The target is an anti-sigma factor antagonist from Alteromonadaceae, possibly a single domain of the protein. Its site is a mostly helical surface where nonpolar side chains lie beside lysines and arginines. The binder is a nanobody, numbered straight along its chain rather than by an antibody scheme. All structures and binding outcomes here are predictions from a modeled interface, not measurements.

Target sequence: MKISTQALPQNELLISIEGEFDALGCQSTKNEWDAISTQDNQLDIVLDLSATTFLDSSGVGAIVFLFKRIRAKRGSMKICGANGQPLELLDLLRVHRAIPITSSLHH

Starting nanobody: QVQLVETGGGLVQTGGSLRLSCKASGRTFAIDELGWFRQAPGKERDFVAKIFVVFGDTTYADSVKGRFTISRDNASNMVYLLMNNLKPEDTAVYYCAALTFGSLGESLGLDADYWGQGTQVTVSS

A model of the two together, with the target as the first chain:
């Protein structure tokens, strides 16, 4: 699992997840999740799952962990590029009730 | 579709210790947060402690910090509340609660998705 970040205009942060977004991936990247979630400024997160090949409940937990912390600082999160098995799991767990989800890519 | 069952309540003397257990079953993969609440006679149900499933981060009510410890065992779907240095004011029914990922509630609170039946803790002076 590889996590990449790209700062965009207007305090928007693009986070891209490559590969398997699972328990091992979450544990190996916890410091990156903490660093993003502890920033003092308001952020608008775009989480790009277009290169995510697998998602499990640990991965969903990490997404929701970040979402709750960003929202507490009056930021926002949306998910883009979700497809295949990752999209199916997000739908099954009703994540869209809290976090906007599209299959469209972010540009 | 999640069931929560508490055990381990009982009578204990002031200064004593007790460990509560909560077994989660059913669609446990959908659980984001687990925690404990308590309700003393004639009072509203109050938050005690919670744990985030993915990273194990914990939050405690001020009244129990340093005395109570919440923990979780992924393999058994068990959540524990270790209560040390118990006081008469800790006397209450203790409830296990769960919040799922798609919930309208944003954090584990009185609007939790699932509740256990409760277990009585009585602390004698």
């Amino acid at each position: 699992m590889k996590i990449s970040t790209q700062a965009l205009p207007q305090n928007e942060l693009l986070i891209s997840i490559e590969g398997e977004f699972d328990a091992l991936g979450c544990q190996s990247t916890k410091n990156e999740w903490d660093a993003i979630s502890t920033q003092d400024n308001q952020l608008d997160i775009v989480l790009d799952l277009s290169a995510t090949t697998f998602l499990d409940s640990s991965g969903v937990g990490a997404i929701v962990f970040l979402f709750k912390r960003i929202r507490a600082k009056r930021g926002s999160m949306k998910i883009c590029g979700a497809n295949g098995q990752p999209l199916e799991l997000l739908d099954l767990l009703r994540v869209h009730r809290a976090i906007p989800i599209t299959s469209s890519l972010h540009h | 579709q999640v069931q929560l069952v508490e055990t381990g309540g009982g009578l204990v003397q002031t200064g004593g210790s007790l460990r509560l257990s909560c077994k989660a079953s059913g669609r446990t993969f959908a659980i984001d947060e687990l925690g404990w609440f308590r309700q003393a006679p004639g009072k509203e149900r109050d938050f005690v402690a919670k744990i985030f499933v993915v990273f194990g981060d914990t939050t405690y009510a001020d009244s129990v910090k340093g005395r109570f410890t919440i923990s979780r065992d992924n393999a058994s779907n068990m959540v524990y509340l270790l209560m040390n240095n118990l006081k008469p004011e800790d006397t209450a029914v203790y409830y296990c609660a769960a919040l799922t990922f798609g919930s309208l509630g944003e954090s584990l609170g009185l609007d939790a998705d699932y509740w256990g039946q409760g277990t009585q803790v009585t602390v004698s002076s």

At the start, the binder's F29 in CDR1 rests on target L92 and L93, while its D32 and E33 form salt bridges with target K68. CDR2 meets the site through V54, F55 and D57, and CDR3 through F101, G102 and E106. Each round alters the working design, the best nanobody so far, and every substitution is in the binder.

Q: What do F52→S and D57→T, both in CDR2, do?

A: Predicted affinity is about unchanged, and the working design stays. Position 52 trades a faint contact with target K68 for one with F65. T57 gives up the salt bridge to target R69 but leans on F65, and binder L104 reaches target A98. These gains may offset the loss.

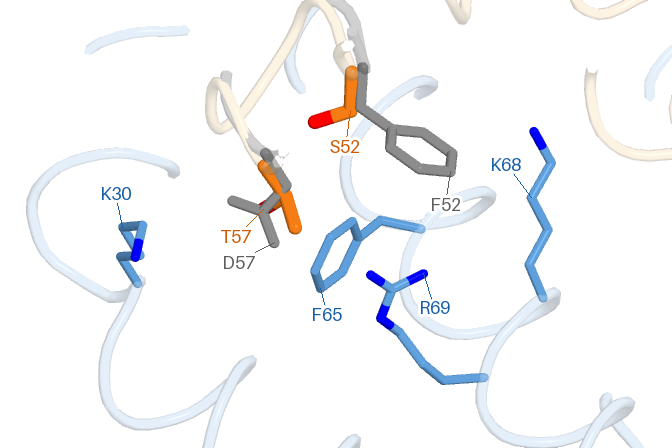
D57→T and F52→S, with old side chains gray, new ones orange, and target K30, F65, K68 and R69 blue. Each close-up shows one of several predicted models, with close polar atoms joined by dashes; some don't hold up in repeat predictions, and the text doesn't count them.

Q: How does F55→I in CDR2 fare with L110→P in CDR3?

A: The pair is strongly disfavored by the calculation. F55 had nestled among target C26, K30, W33, A62 and F65, whereas L110 had no lasting contact. The variant cannot be placed reliably. Isoleucine may fill the ring's space poorly, or proline may distort CDR3.

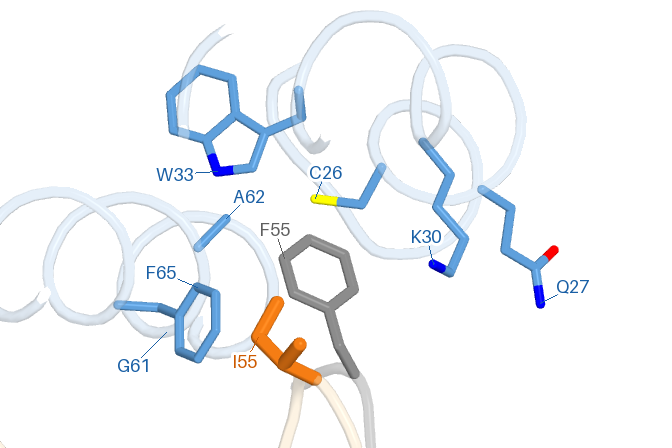
F55→I beside target C26, K30, W33, A62 and F65.

Q: What follows from D32→N in CDR1, with L99→D and L110→D in CDR3?

A: Predicted affinity decreases. Neutral N32 only grazes target V64 and K68, and neither new aspartate finds a steady partner. Losing the K68 salt bridge with little to replace it may be the cost, even though binder F52 and L104 now lie against target V64.

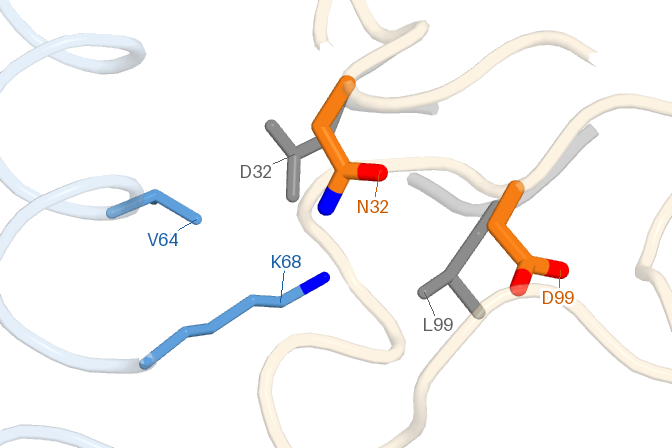
D32→N and L99→D near target V64 and K68.

Q: And D32→Y together with L104→I in CDR3?

A: This variant is expected to be a stronger binder and becomes the working design. Y32 lies against target V64 and K68 and hydrogen bonds to that lysine. Where L104 had no steady contact, I104 settles onto target V64, F67, V95 and A98, with a backbone hydrogen bond to K68. The salt bridges from binder positions 32 and 33 both disappear, which suggests that covering nonpolar surface can outweigh pairing charges here. Either substitution could supply the gain.

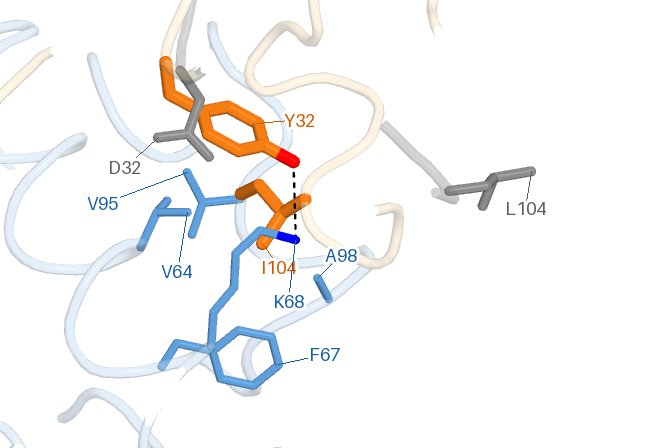
L104→I and D32→Y with target V64, F67, K68, V95 and A98, the old binder overlaid on the new pose.

Q: What happens with F55→M in CDR2 and F101→H in CDR3?

A: Predicted affinity decreases sharply, and no trustworthy complex emerges. F101 had covered target V60, G61, V64 and L93, a nonpolar patch that probably suits polar histidine less well. Methionine also lacks the flat ring that F55 set against target W33 and F65.

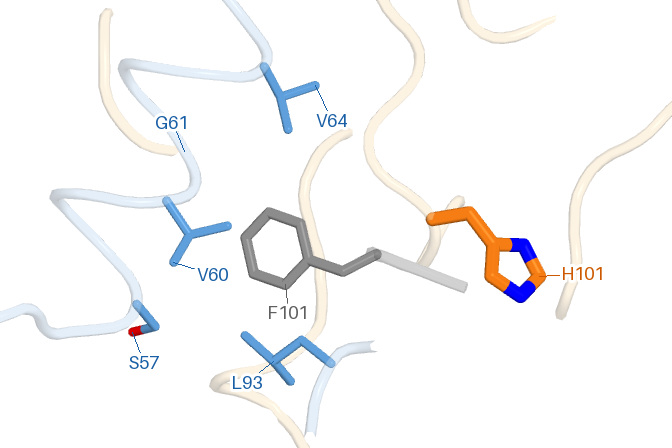
F101→H overlaid on the earlier pose, near target V60, G61, V64 and L93.

Q: What is the effect of Y32→R and F101→K?

A: The calculation heavily disfavors them, leaving the binding geometry uncertain. Arginine would bring positive charge to where Y32 met target K68, and lysine would put a charge on the nonpolar patch under F101. Repulsion and the cost of burying charge are both plausible causes.

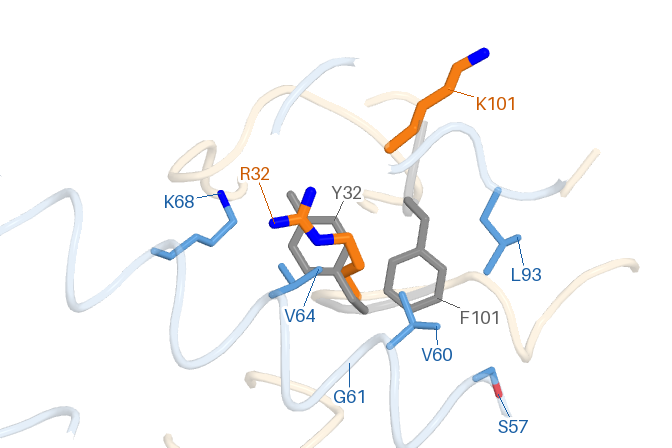
F101→K and Y32→R overlaid on the earlier pose, with target V60, V64, K68 and L93.

Q: How about F55→T with I104→Y?

A: A much weaker binder is expected. Without a dependable model of the complex, the new contacts are unknown. Threonine may be too small for the space F55 filled, and tyrosine too bulky for the place I104 held by target F67 and A98.

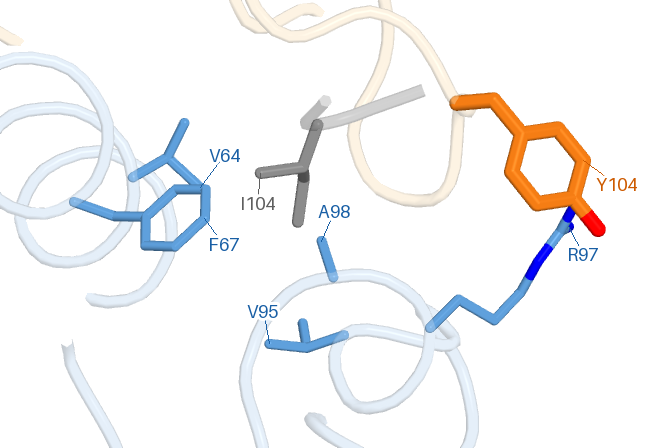
I104→Y overlaid on the earlier pose, among target V64, F67, V95 and A98.

Q: What comes of F55→Y alongside E106→K in CDR3?

A: Predicted affinity increases, and both substitutions join the working design. Y55 preserves the ring's contacts with target C26, K30, W33, A62 and F65 and adds a hydrogen bond to T29. K106 makes the same backbone hydrogen bond to target K68 that E106 did. The added hydroxyl is the visible explanation, though the charge reversal may also contribute.

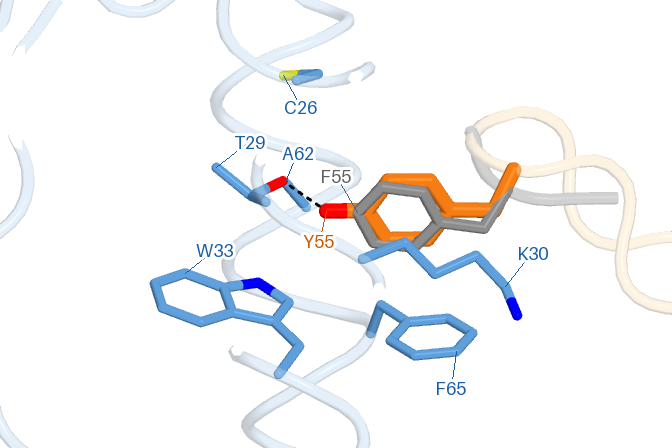
F55→Y with target C26, T29, K30, W33, A62 and F65.

Q: Where do Y32→L, F52→A and G105→V, one in each CDR, lead?

A: They are strongly disfavored by the calculation. L32 shifts from target V64 and K68 to S57 and V60, and A52 cannot reach target V64 and F65 as F52 did. V105 retains a backbone hydrogen bond to target R71 and adds contact with F67 and A98, but binder Y55 and D57 lose their links to target T29 and R69, respectively. Removing the rings may unsettle the wider interface.

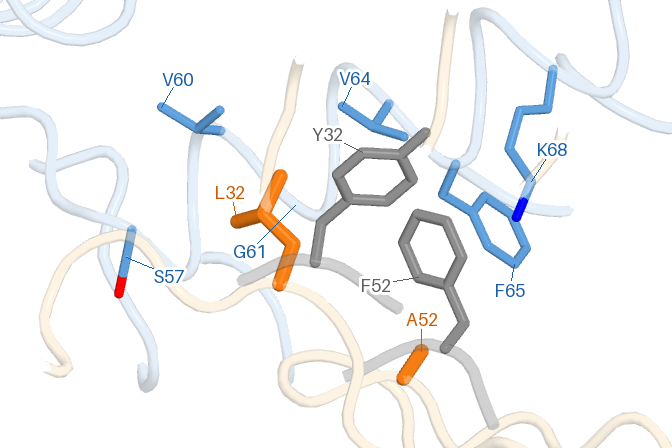
Y32→L and F52→A near target S57, V60, V64, F65 and K68.

Q: What if the substitutions are D57→G, G102→L and G105→H?

A: Predicted affinity decreases greatly. In the working design, D57 bridges to target K30 and R69 and touches F65, and glycine does none of this. L102 now rests on target R94 and H105 keeps the backbone bond to R71, but binder F29 leaves target L93 and Y55 loses its bond to T29. Lost CDR2 contacts or a reshaped CDR3 could be responsible.

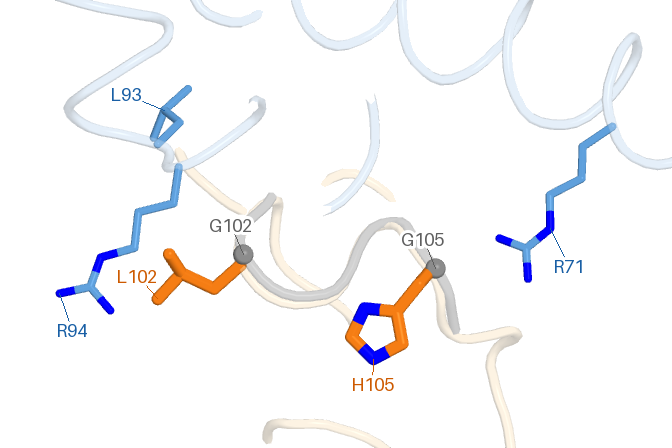
G105→H and G102→L near target R71, L93 and R94.

Q: How does the design respond to F29→S and I104→P?

A: It is expected to be a far weaker binder. S29 merely brushes target S57, where F29 had covered L93. P104 still meets target V64, F67 and A98, but loses V95 and the backbone hydrogen bond to K68. Binder Y32 also loses its bond to that lysine, so proline's rigid backbone may disturb its surroundings.

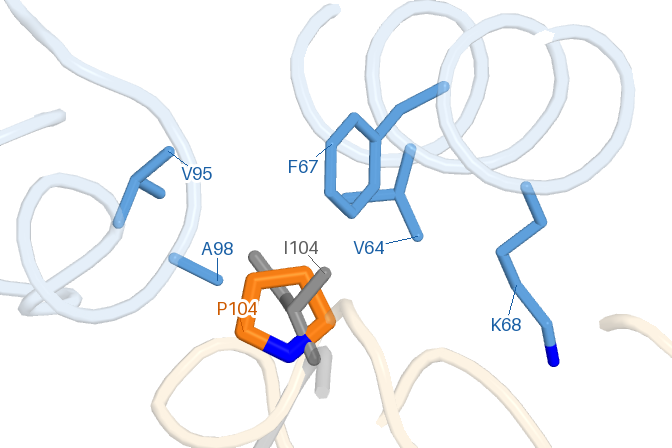
I104→P among target V64, F67, K68, V95 and A98.

Q: What do F52→Y, D57→Y and F101→Q yield together?

A: The calculation disfavors them by a wide margin and finds no convincing arrangement. Glutamine is probably too polar for F101's patch around target V60 and L93. Tyrosine also cannot form D57's salt bridges, and the effect of Y52 is not separable.

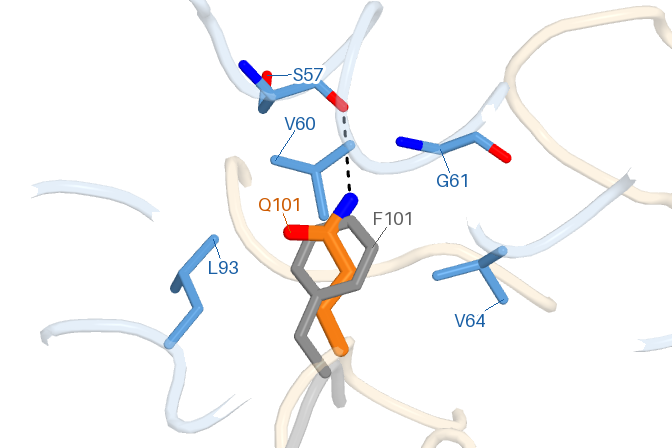
F101→Q beside target S57, V60, G61, V64 and L93.

Q: And F52→Y with D57→I and, in CDR1, R27→K?

A: Predicted affinity decreases in this round. Y52 leaves target V64 but hydrogen bonds to the backbone of G61 and F65. I57 stays on target F65 without the salt bridges, K27 loses a faint contact with target L92, and binder Y55 no longer bonds to T29. The new hydrogen bonds apparently fall short of repaying these losses.

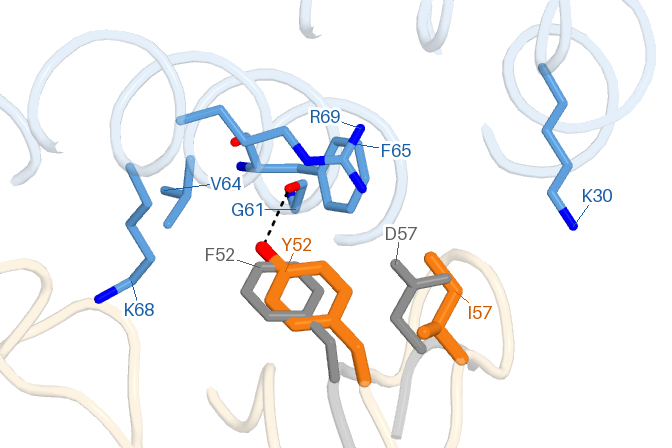
F52→Y and D57→I with target K30, G61, V64, F65 and R69.

Q: What about the CDR3 neighbors F101→M and G102→V?

A: A much weaker binder is expected. M101 reaches target V60 and L93 but no longer G61 or V64. V102 loses glycine's light contacts, and binder G105 loses its backbone bond to target R71. Nonpolar character alone may not suffice at 101, although valine could also be bending the loop.

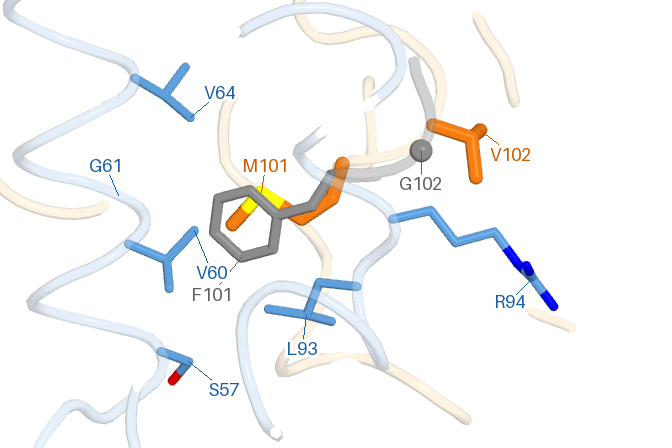
F101→M and G102→V near target V60, G61, V64, L93 and R94.

Q: How do F52→N, V54→M and F101→Y turn out?

A: Predicted affinity decreases steeply. N52 loses hold of target V64 and F65, M54 moves from target G61 to S57 and S58, and Y101 keeps V60, V64 and L93 but not G61. Binder R27 and Y55 gain hydrogen bonds to the target backbone, yet those from Y32 to target K68 and from Y55 to T29 vanish. The altered side-chain sizes may shift how the loops sit.

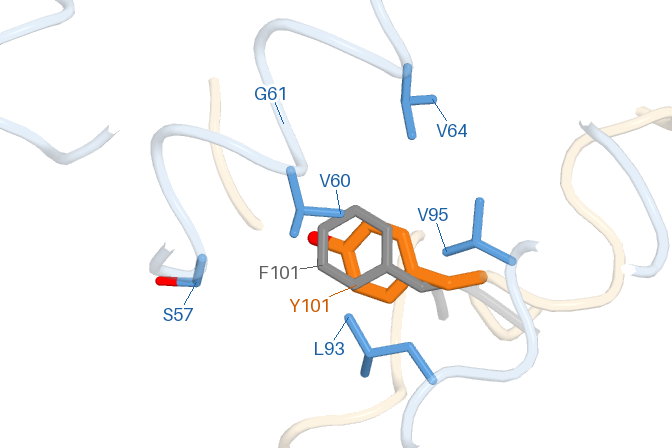
F101→Y with target V60, G61, V64, L93 and V95.

Q: What results from A30→I in CDR1, with L99→D and G105→S in CDR3?

A: The set is favored by the calculation and becomes the working design. I30 presses on target L93, which alanine only skimmed. S105 retains the backbone bond to target R71, position 99 has no steady contact before or after, and binder I104 exchanges target V95 for I99. Fuller coverage of L93 is a likely contributor, though no variant isolates it.

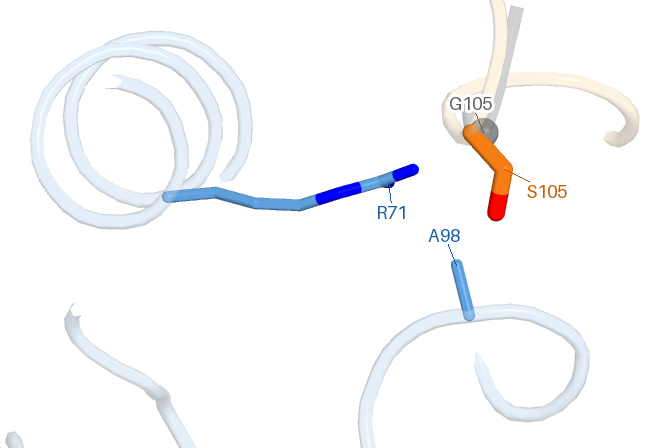
G105→S beside target R71 and A98.

This design is the best overall, with predicted affinity far above the start and a confidently modeled interface. It carries A30→I, D32→Y, F55→Y, L99→D, L104→I, G105→S and E106→K.

Final nanobody: QVQLVETGGGLVQTGGSLRLSCKASGRTFIIYELGWFRQAPGKERDFVAKIFVVYGDTTYADSVKGRFTISRDNASNMVYLLMNNLKPEDTAVYYCAADTFGSISKSLGLDADYWGQGTQVTVSS

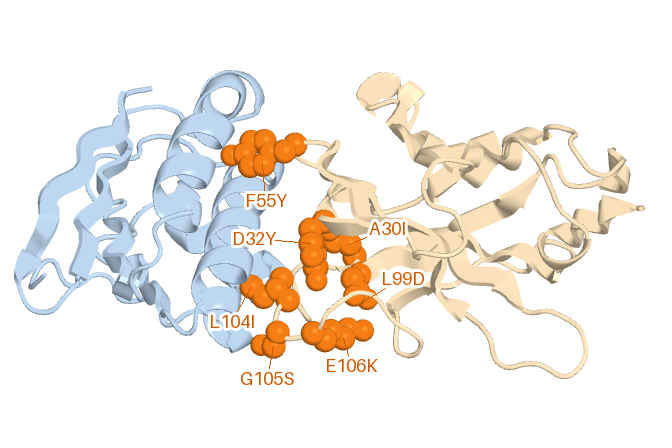
The whole final complex, with the target pale blue, the binder pale orange, and side chains that differ from the start as orange spheres.

The predictions favor a binder that covers the target's nonpolar surface with rings and branched side chains. That means F101 over target V60, G61, V64 and L93, F29 and I30 on target L93, and I104 against target V64, F67, A98 and I99. In CDR2, it means F52 on target V64 and F65, with compact V54 over target S58, G61 and A62.

Where nonpolar surface adjoins a polar group, the predictions favor tyrosine, which can both pack and hydrogen bond: Y32 at target K68, and Y55 by target W33 and T29. Binder D57 pairs with target K30 and R69, although an early variant did about as well without it. The CDR3 backbone adds hydrogen bonds, from G102 to target R97, from S105 to R71, and from I104 and K106 to K68.

Every variant that replaces F101, removes the ring at 55 or enlarges G102 is strongly disfavored, as are those with proline or tyrosine at 104, arginine or leucine at 32, or serine at 29. Each of these substitutions comes with others, so their individual costs remain uncertain, but the predictions favor avoiding them.